The target is ribokinase-like isoform X1 from Leptinotarsa decemlineata.

Target sequence: MSHSEIVVVGSCMIDFVSYAPRLPNVGETIHGKEFVTNFGGKGANQCVAAAKLGGKTALVARVGDDVWGPKYVHNLNKEQVNTQNIKSTDNTSTGVAQIIVSEKGENQIVIVAGANGKLSVEDVEEAQNSITNAKVLVVQLETSEQVAIRAIQFCRGRR

Starting antibody Fv, with heavy (HC) and light (LC) chains each numbered sequentially: VH: QVQLQQPGAELVKPGTSMKLSCKASGYTFTTDNAHWVKQRPGQGLEWIGMIRTYNGQTKYNENFKSKATLTVDKSSSTAYMQFSSLTSEDSAVYYCVRILAADSPDDDDIYYWGQGTTLTVSS VL: DIVLTQSPASLAVSLGQRATISCRASESLNGLLIVDLHWYQQKPGQPPKLLIFRASNRASGIPVRFSGSGSRTDFTLTINPVEADDVATYYCHQGLFGPMTFGSGTKLEIK

Backbone model:
Amino acid sequence: MSHSEIVVVGSCMIDFVSYAPRLPNVGETIHGKEFVTNFGGKGANQCVAAAKLGGKTALVARVGDDVWGPKYVHNLNKEQVNTQNIKSTDNTSTGVAQIIVSEKGENQIVIVAGANGKLSVEDVEEAQNSITNAKVLVVQLETSEQVAIRAIQFCRGRR
Amino acid sequence: QVQLQQPGAELVKPGTSMKLSCKASGYTFTTDNAHWVKQRPGQGLEWIGMIRTYNGQTKYNENFKSKATLTVDKSSSTAYMQFSSLTSEDSAVYYCVRILAADSPDDDDIYYWGQGTTLTVSS
Amino acid sequence: DIVLTQSPASLAVSLGQRATISCRASESLNGLLIVDLHWYQQKPGQPPKLLIFRASNRASGIPVRFSGSGSRTDFTLTINPVEADDVATYYCHQGLFGPMTFGSGTKLEIK
Repeated sequence: MSHSEIVVVGSCMIDFVSYAPRLPNVGETIHGKEFVTNFGGKGANQCVAAAKLGGKTALVARVGDDVWGPKYVHNLNKEQVNTQNIKSTDNTSTGVAQIIVSEKGENQIVIVAGANGKLSVEDVEEAQNSITNAKVLVVQLETSEQVAIRAIQFCRGRR
Repeated sequence: QVQLQQPGAELVKPGTSMKLSCKASGYTFTTDNAHWVKQRPGQGLEWIGMIRTYNGQTKYNENFKSKATLTVDKSSSTAYMQFSSLTSEDSAVYYCVRILAADSPDDDDIYYWGQGTTLTVSS
Repeated sequence: DIVLTQSPASLAVSLGQRATISCRASESLNGLLIVDLHWYQQKPGQPPKLLIFRASNRASGIPVRFSGSGSRTDFTLTINPVEADDVATYYCHQGLFGPMTFGSGTKLEIK
């Protein structure tokens, strides 16, 4: 069977990045210089990075049923990440990170987990074949403890 | 050039089941969403449901859950809608709509409408 | 499900004049940066044809006399000037990623 070598259980985020001269103080409004959106999330970024280095990767994650979800999956597919175990989540937005970056490179980040918070033990169980056949399993600490434990259990019999 | 191919017309008897197809050419759809829309003569547009090509996940209009089953064949870029037990109320034009997500978060998605299949259910 | 209330149901307009079609959504259609409201033209025997996407963006090949405006719950399609070729039914639409809903349509006729 041809399976992914690296399986990541983790997050998909849309990064909304505002570049500003400095970070604002509490209660302050300042003008930014540029606004950029990117495909982010630690789990997905690890998959894309490994795929760019020639690895066969898969991501187990959730995206929203919003405009961002399909774009995220499409981007991962273009980066040669296996997306079979990514699910769209009803009535739920894709995870977002709101980021402010100063000219000095400082940042502030607000994260709303969105669909990432709905990643479940059942989702991991449905990905069992991919996980058990992987050479490497990466589980992001931001996933729930139950999700992490279940994924690790599938790898327990492998040496 | 991208084209969606649907059969132009189908004539069937009540009580039969029927599978309508929507084949894409000019582009390989591996992560698109495939939607189906019903339009009865002289009436508006009614969404039936959708299927996500990348994992087969479906979502249905409640009114069509017992009537229609959506599937996809990635290798042929073909989306299917299968009817259970047809009645005269199912006579309509059925449009396939395929929606391709853009390459970046800021870009517009691209969506394509098929020409529609005119289904006639008649004794 | 988001209900789209379209008005008027039919509209008769003289050639060269302005036609205005309204669409009101039961919930805000503004997402993070994207407004999920679109306008279609449909002539008898043809599939719907996209005119305006994301409230105000003209689709490729659509003449400048078609324009869209609005945000949140209130949206407008404007045809100015109306030409004979514009006789059709117009629909507003939301939910590119489901569930998809449509307005009931506005039939445009030449007076």

All structures and binding effects here are model predictions, so experiments might show something different.

Is the HC Asp106Met variant predicted to retain, exceed or fall short of the starting design's binding?

Prediction: It falls far short. Aspartate only grazes target Thr37, whereas methionine lies against target Trp68. HC Pro105, LC Leu33 and LC Ile34 already contact that tryptophan, so the newcomer may disturb their fit. The starting sequence remains the working design.

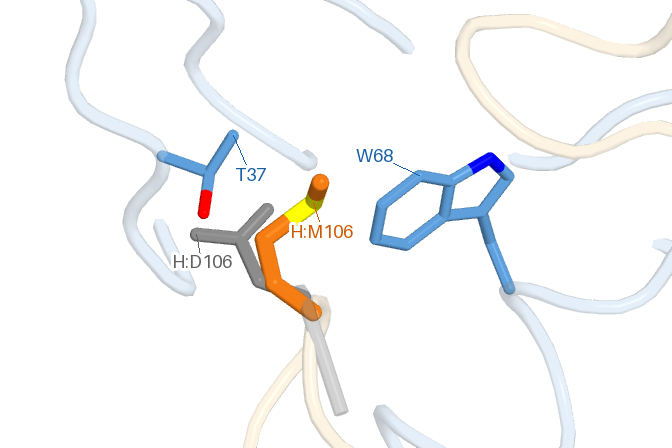
HC Asp106Met near target Thr37 and Trp68, with the old side chain gray, the new one orange and target residues blue. Here and below, any dashes link polar atoms that lie close in one sampled model; a bond that most other predictions lack is treated as absent in the text.

Would you expect HC Thr31Val + Asn33Tyr + Tyr54Phe + Asp106Ser to improve or spoil binding?

Prediction: They tend to spoil it, and are dropped. HC Val31 loses threonine's hydrogen bond to target His74 and its contact with Val73, while neighboring HC Thr30 loses its bond to target Asn77. HC Phe54 keeps target Val73 but gives up Ile86. HC Tyr33 gains packing against target Pro70, and HC Ser106 makes no lasting contact. The missing hydroxyls are plausible causes, but no substitution is isolated.

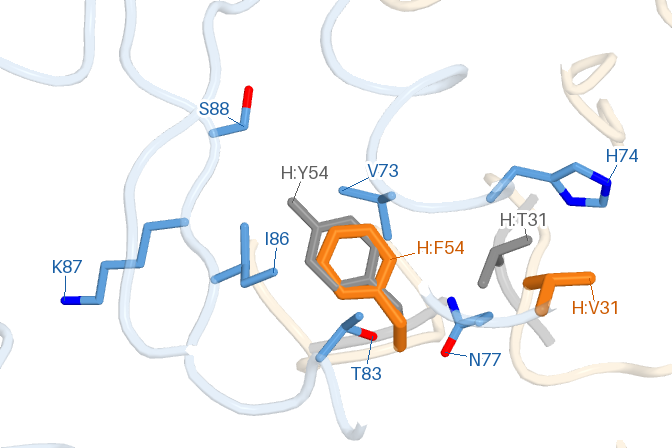
HC Tyr54Phe + Thr31Val with target Val73, His74, Asn77 and Ile86.

Would LC Leu33Tyr help or hurt the modelled interaction?

Prediction: Hurt, and badly, so leucine stays. This CDR-L1 residue nestles against target Phe16, Phe35 and Trp68. With tyrosine, the antibody cannot be placed reliably, leaving no new contacts to inspect. The larger, hydroxyl-bearing ring may fit this aromatic patch poorly.

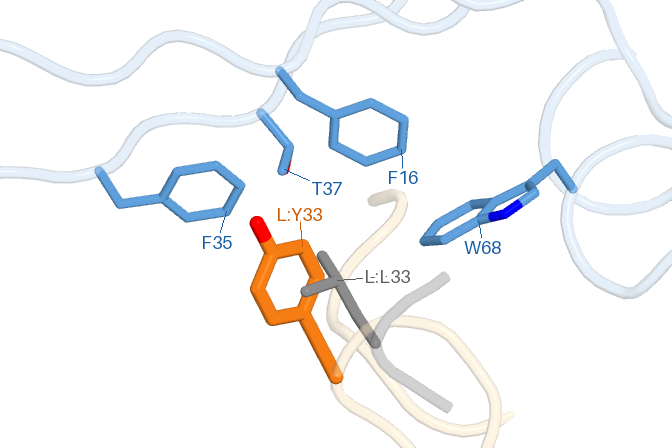
LC Leu33Tyr with target Phe16, Phe35, Thr37 and Trp68.

What would you expect HC Tyr54His + HC Ala101Pro + LC Gly31His + LC Ile34Leu to do to binding strength, if anything?

Prediction: Probably strengthen it, and all four enter the working design. HC His54 still meets target Val73, adds Thr83, and replaces packing against Ile86 with a hydrogen bond to its backbone. Where glycine had no stable contact, LC His31 reaches target Asp66 and Val67 and bonds to Trp68 through its own backbone. HC Pro101 keeps alanine's contacts with target Pro70, Lys71 and His74, perhaps stiffening CDR-H3. LC Leu34 stays on target Val67 and Trp68, and HC Lys59 gains packing with target Asp90. The credit belongs to the group.

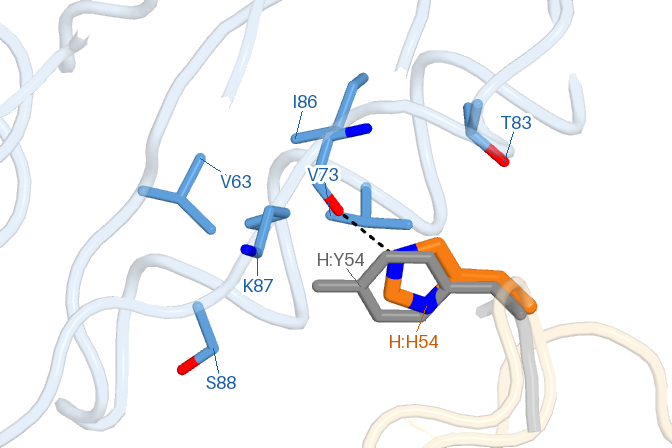
HC Tyr54His with target Val73, Thr83 and Ile86.

Does the HC Lys59Asn + Pro101Gln variant lose, keep or gain predicted affinity?

Prediction: It loses a great deal and is discarded. Asparagine cannot replace the salt bridge from HC Lys59 to target Asp90, and glutamine puts a flexible polar chain where HC Pro101 rests on the target helix at Pro70, Lys71 and His74. Either could matter, but the modelled complex is too uncertain to show what happens.

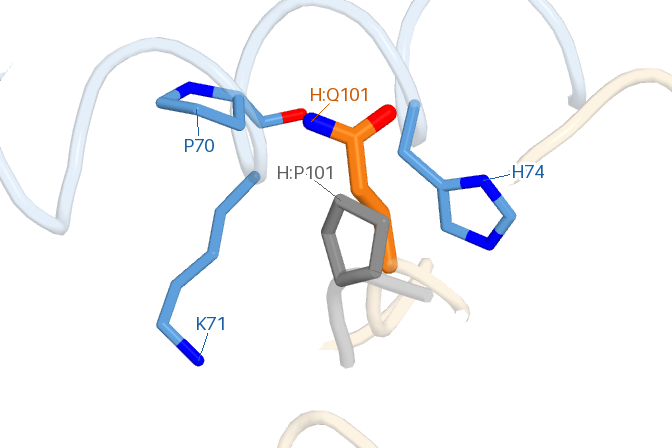
HC Pro101Gln, overlaid on the earlier design's pose, with target Pro70, Lys71 and His74.

Which tag fits the predicted binding of HC Ser104Lys: better, worse or tie?

Prediction: Tie, so the working design is unchanged. Serine and lysine alike only brush target Phe39 and Lys71, and the added charge in CDR-H3 finds no partner on the target.

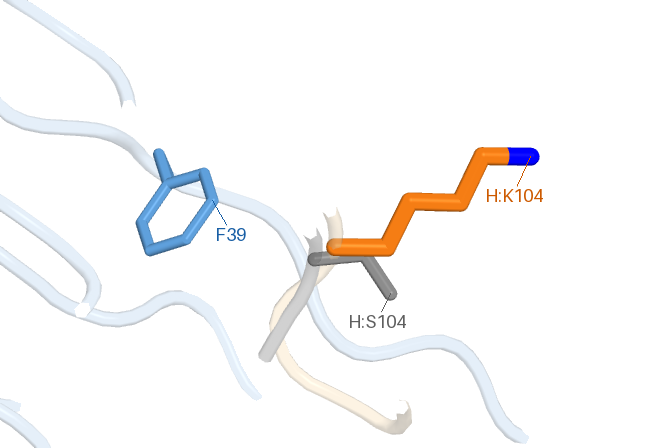
HC Ser104Lys beside target Phe39.

Is HC Arg52Tyr expected to retain, exceed or fall short of the working design's binding?

Prediction: It exceeds it and is carried forward. Like arginine, tyrosine at this CDR-H2 position touches and hydrogen-bonds to target Ser88. The differences lie elsewhere. HC Asn33 settles against target Pro70, and HC Lys59 gains a salt bridge to target Asp65 while losing its packing with Asp90. LC His31 gains a hydrogen bond to target Asp66 but loses its Val67 contact and its bond to Trp68. Removing a positive charge near HC Lys59 may encourage this rearrangement.

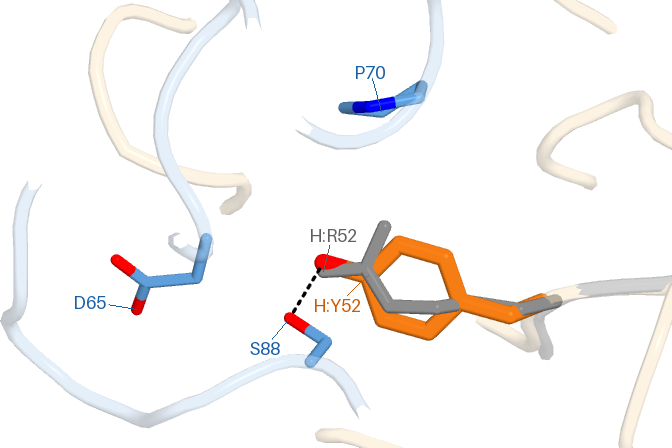
HC Arg52Tyr with target Asp65, Pro70 and Ser88.

Does the HC Leu100Asn substitution tend to improve or spoil computed binding?

Prediction: It seems to do neither and is not kept. Both side chains merely skim target His74, which may explain why polarity matters little here. LC Asp36 gains contact with target Val67, without evident benefit.

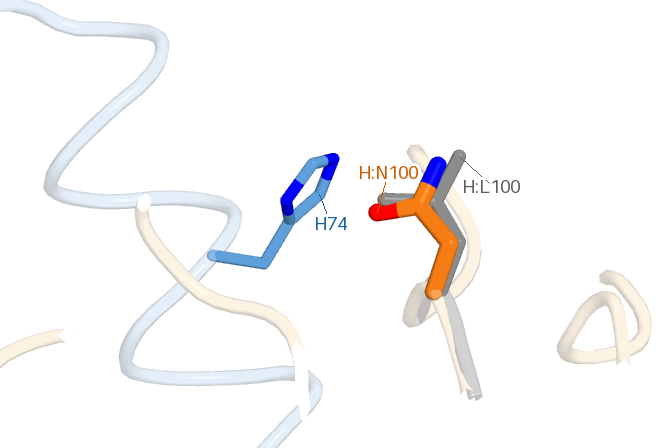
HC Leu100Asn beside target His74.

Would HC Pro105Asn + LC Asp36Leu help or hurt the predicted interaction?

Prediction: Neither, really, and the pair is set aside. HC Pro105 lies across target Thr37, Asn38, Phe39 and Trp68; asparagine trades that broad contact for hydrogen bonds to the Thr37 backbone and side chain. LC Leu36 sits against target Val67, which aspartate hardly reaches. A loss at one site might offset a gain at the other.

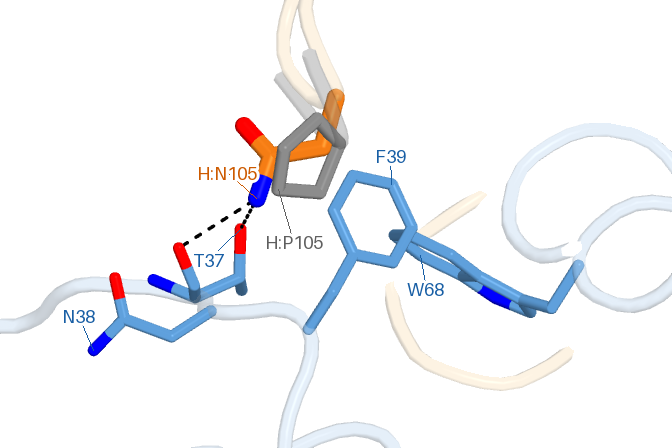
HC Pro105Asn with target Thr37, Asn38, Phe39 and Trp68.

What, if anything, would you expect HC Ser104Lys + LC Asp36Leu to do to the strength of binding?

Prediction: Probably strengthen it, and both join the working design. LC Leu36 again meets target Val67, replacing a charge with a hydrocarbon beside a nonpolar residue, while HC Lys104 still only brushes target Phe39 and Lys71. HC Pro105 adds target Ile14, and LC His31 shifts its packing from target Asp66 to Trp68, with a hydrogen bond. HC Asn33 loosens from target Pro70, and LC Leu32 loses a backbone bond to target Trp68. Leucine looks the likelier contributor, but it is never tested alone.

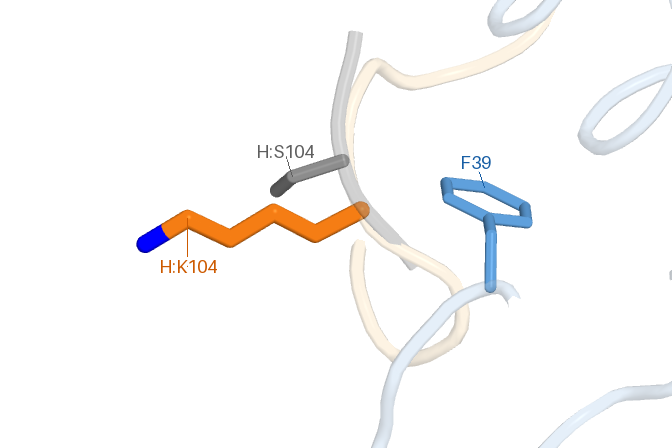
HC Ser104Lys near target Phe39.

Does the HC Asp106Met + Ile110Val variant lose, keep or gain modelled affinity?

Prediction: Affinity is preserved, and neither substitution is adopted. HC Asp106 now hydrogen-bonds to target Thr37, and methionine exchanges that bond for packing against the same residue. Neither isoleucine nor valine at HC position 110 engages the target consistently.

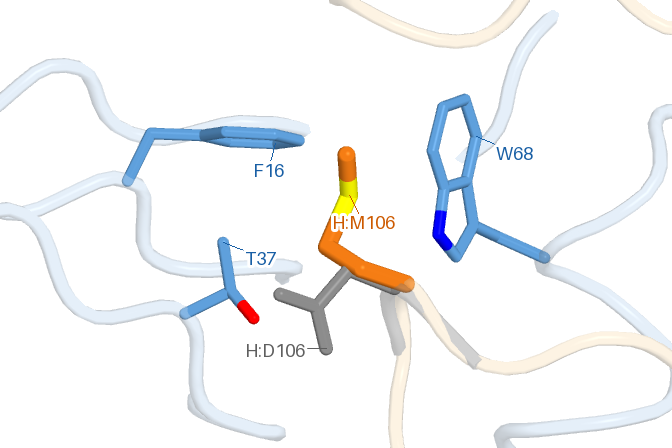
HC Asp106Met with target Phe16, Thr37 and Trp68.

How would you tag the expected binding of HC Asn33Arg + HC His54Gln + LC Leu33Thr + LC Phe97Thr: better, worse or tie?

Prediction: Worse, so the working design stands. HC Arg33 gains packing with target Pro70, HC Gln54 keeps histidine's contacts and adds a bond to the target Thr83 backbone, and LC Thr33 touches target Phe16 as well as Phe35. However, LC Phe97 lies against target Asp65 and Asp66, whereas threonine scarcely reaches Asp65. Losing that ring, or making LC position 33 polar, may outweigh the additions, though the four effects cannot be separated.

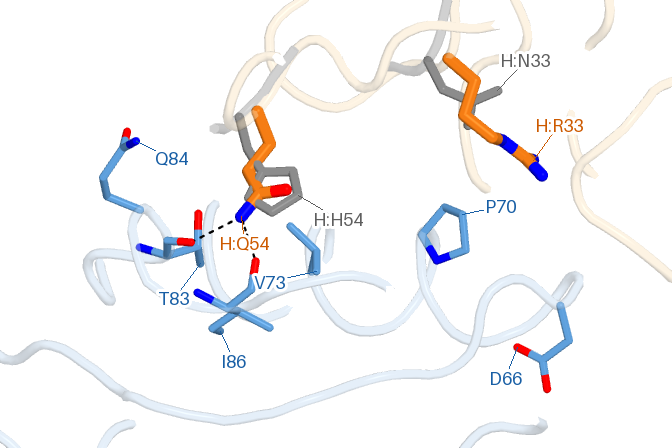
HC His54Gln + Asn33Arg with target Pro70, Val73, Thr83 and Ile86.

Is HC Gly56Asp predicted to retain, exceed or fall short of the working design's binding?

Prediction: It retains it, and glycine stays. Although its CDR-H2 neighbors bond to the target, this position makes no persistent contact with either residue, which probably explains the tolerance.

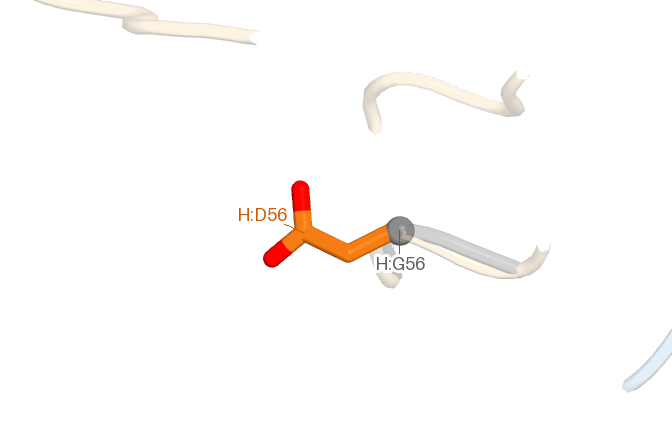
HC Gly56Asp, with no target residue close enough to draw.

Would you expect HC Asp106Met alone to improve or spoil binding in the present working design?

Prediction: It seems to do neither, and aspartate stays. Packing against target Thr37 again replaces a hydrogen bond to it. In the starting design, methionine meets target Trp68 instead and fares far worse, suggesting that its effect depends on where the surrounding interface lets it settle.

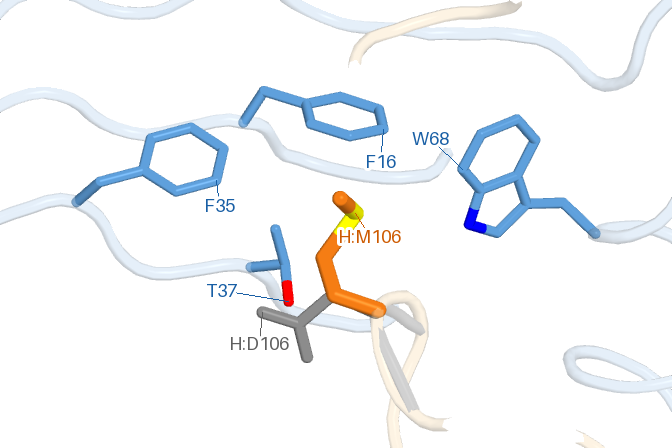
HC Asp106Met with target Phe16, Phe35, Thr37 and Trp68.

The best design overall carries HC Arg52Tyr + Tyr54His + Ala101Pro + Ser104Lys and LC Gly31His + Ile34Leu + Asp36Leu. It is predicted to bind far better than the start, with a confidently modelled interface.

Final sequence: VH: QVQLQQPGAELVKPGTSMKLSCKASGYTFTTDNAHWVKQRPGQGLEWIGMIYTHNGQTKYNENFKSKATLTVDKSSSTAYMQFSSLTSEDSAVYYCVRILPADKPDDDDIYYWGQGTTLTVSS VL: DIVLTQSPASLAVSLGQRATISCRASESLNHLLLVLLHWYQQKPGQPPKLLIFRASNRASGIPVRFSGSGSRTDFTLTINPVEADDVATYYCHQGLFGPMTFGSGTKLEIK

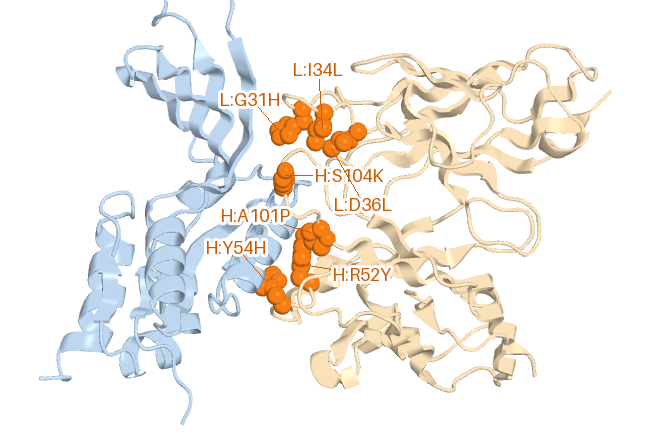
The whole final complex, with the target pale blue, the binder pale orange and side chains that differ from the start as orange spheres.

For this target, the predictions favor nonpolar side chains on its hydrophobic patch: LC leucines 32, 33, 34 and 36 against target Phe16, Phe35, Trp68 and Val67 respectively, with LC His31 and HC Pro105 also at target Trp68. Compact HC Pro101 suits the target helix, and LC Phe97 lays a ring against target Asp65 and Asp66.

Elsewhere they favor polar partners. HC Thr30 and Thr31 hydrogen-bond to target Asn77 and His74, while HC Tyr52, His54, Asn55 and Gln57 bond along the target strand at Ile86 and Ser88. Positive HC Lys59 pairs with target Asp65 and Asp90, and negative HC Asp103 and Asp109 with target Lys78 and Lys71.

The predictions argue against tyrosine at LC position 33, and against HC Met106 where it meets target Trp68. More tentatively, because these changes come only in groups, they disfavor removing the HC Thr31 hydroxyl, the HC Lys59 charge or the LC Phe97 ring, or placing glutamine at HC position 101. Single substitutions with little or no target contact, at HC positions 56, 100 and 104, leave predicted binding about the same.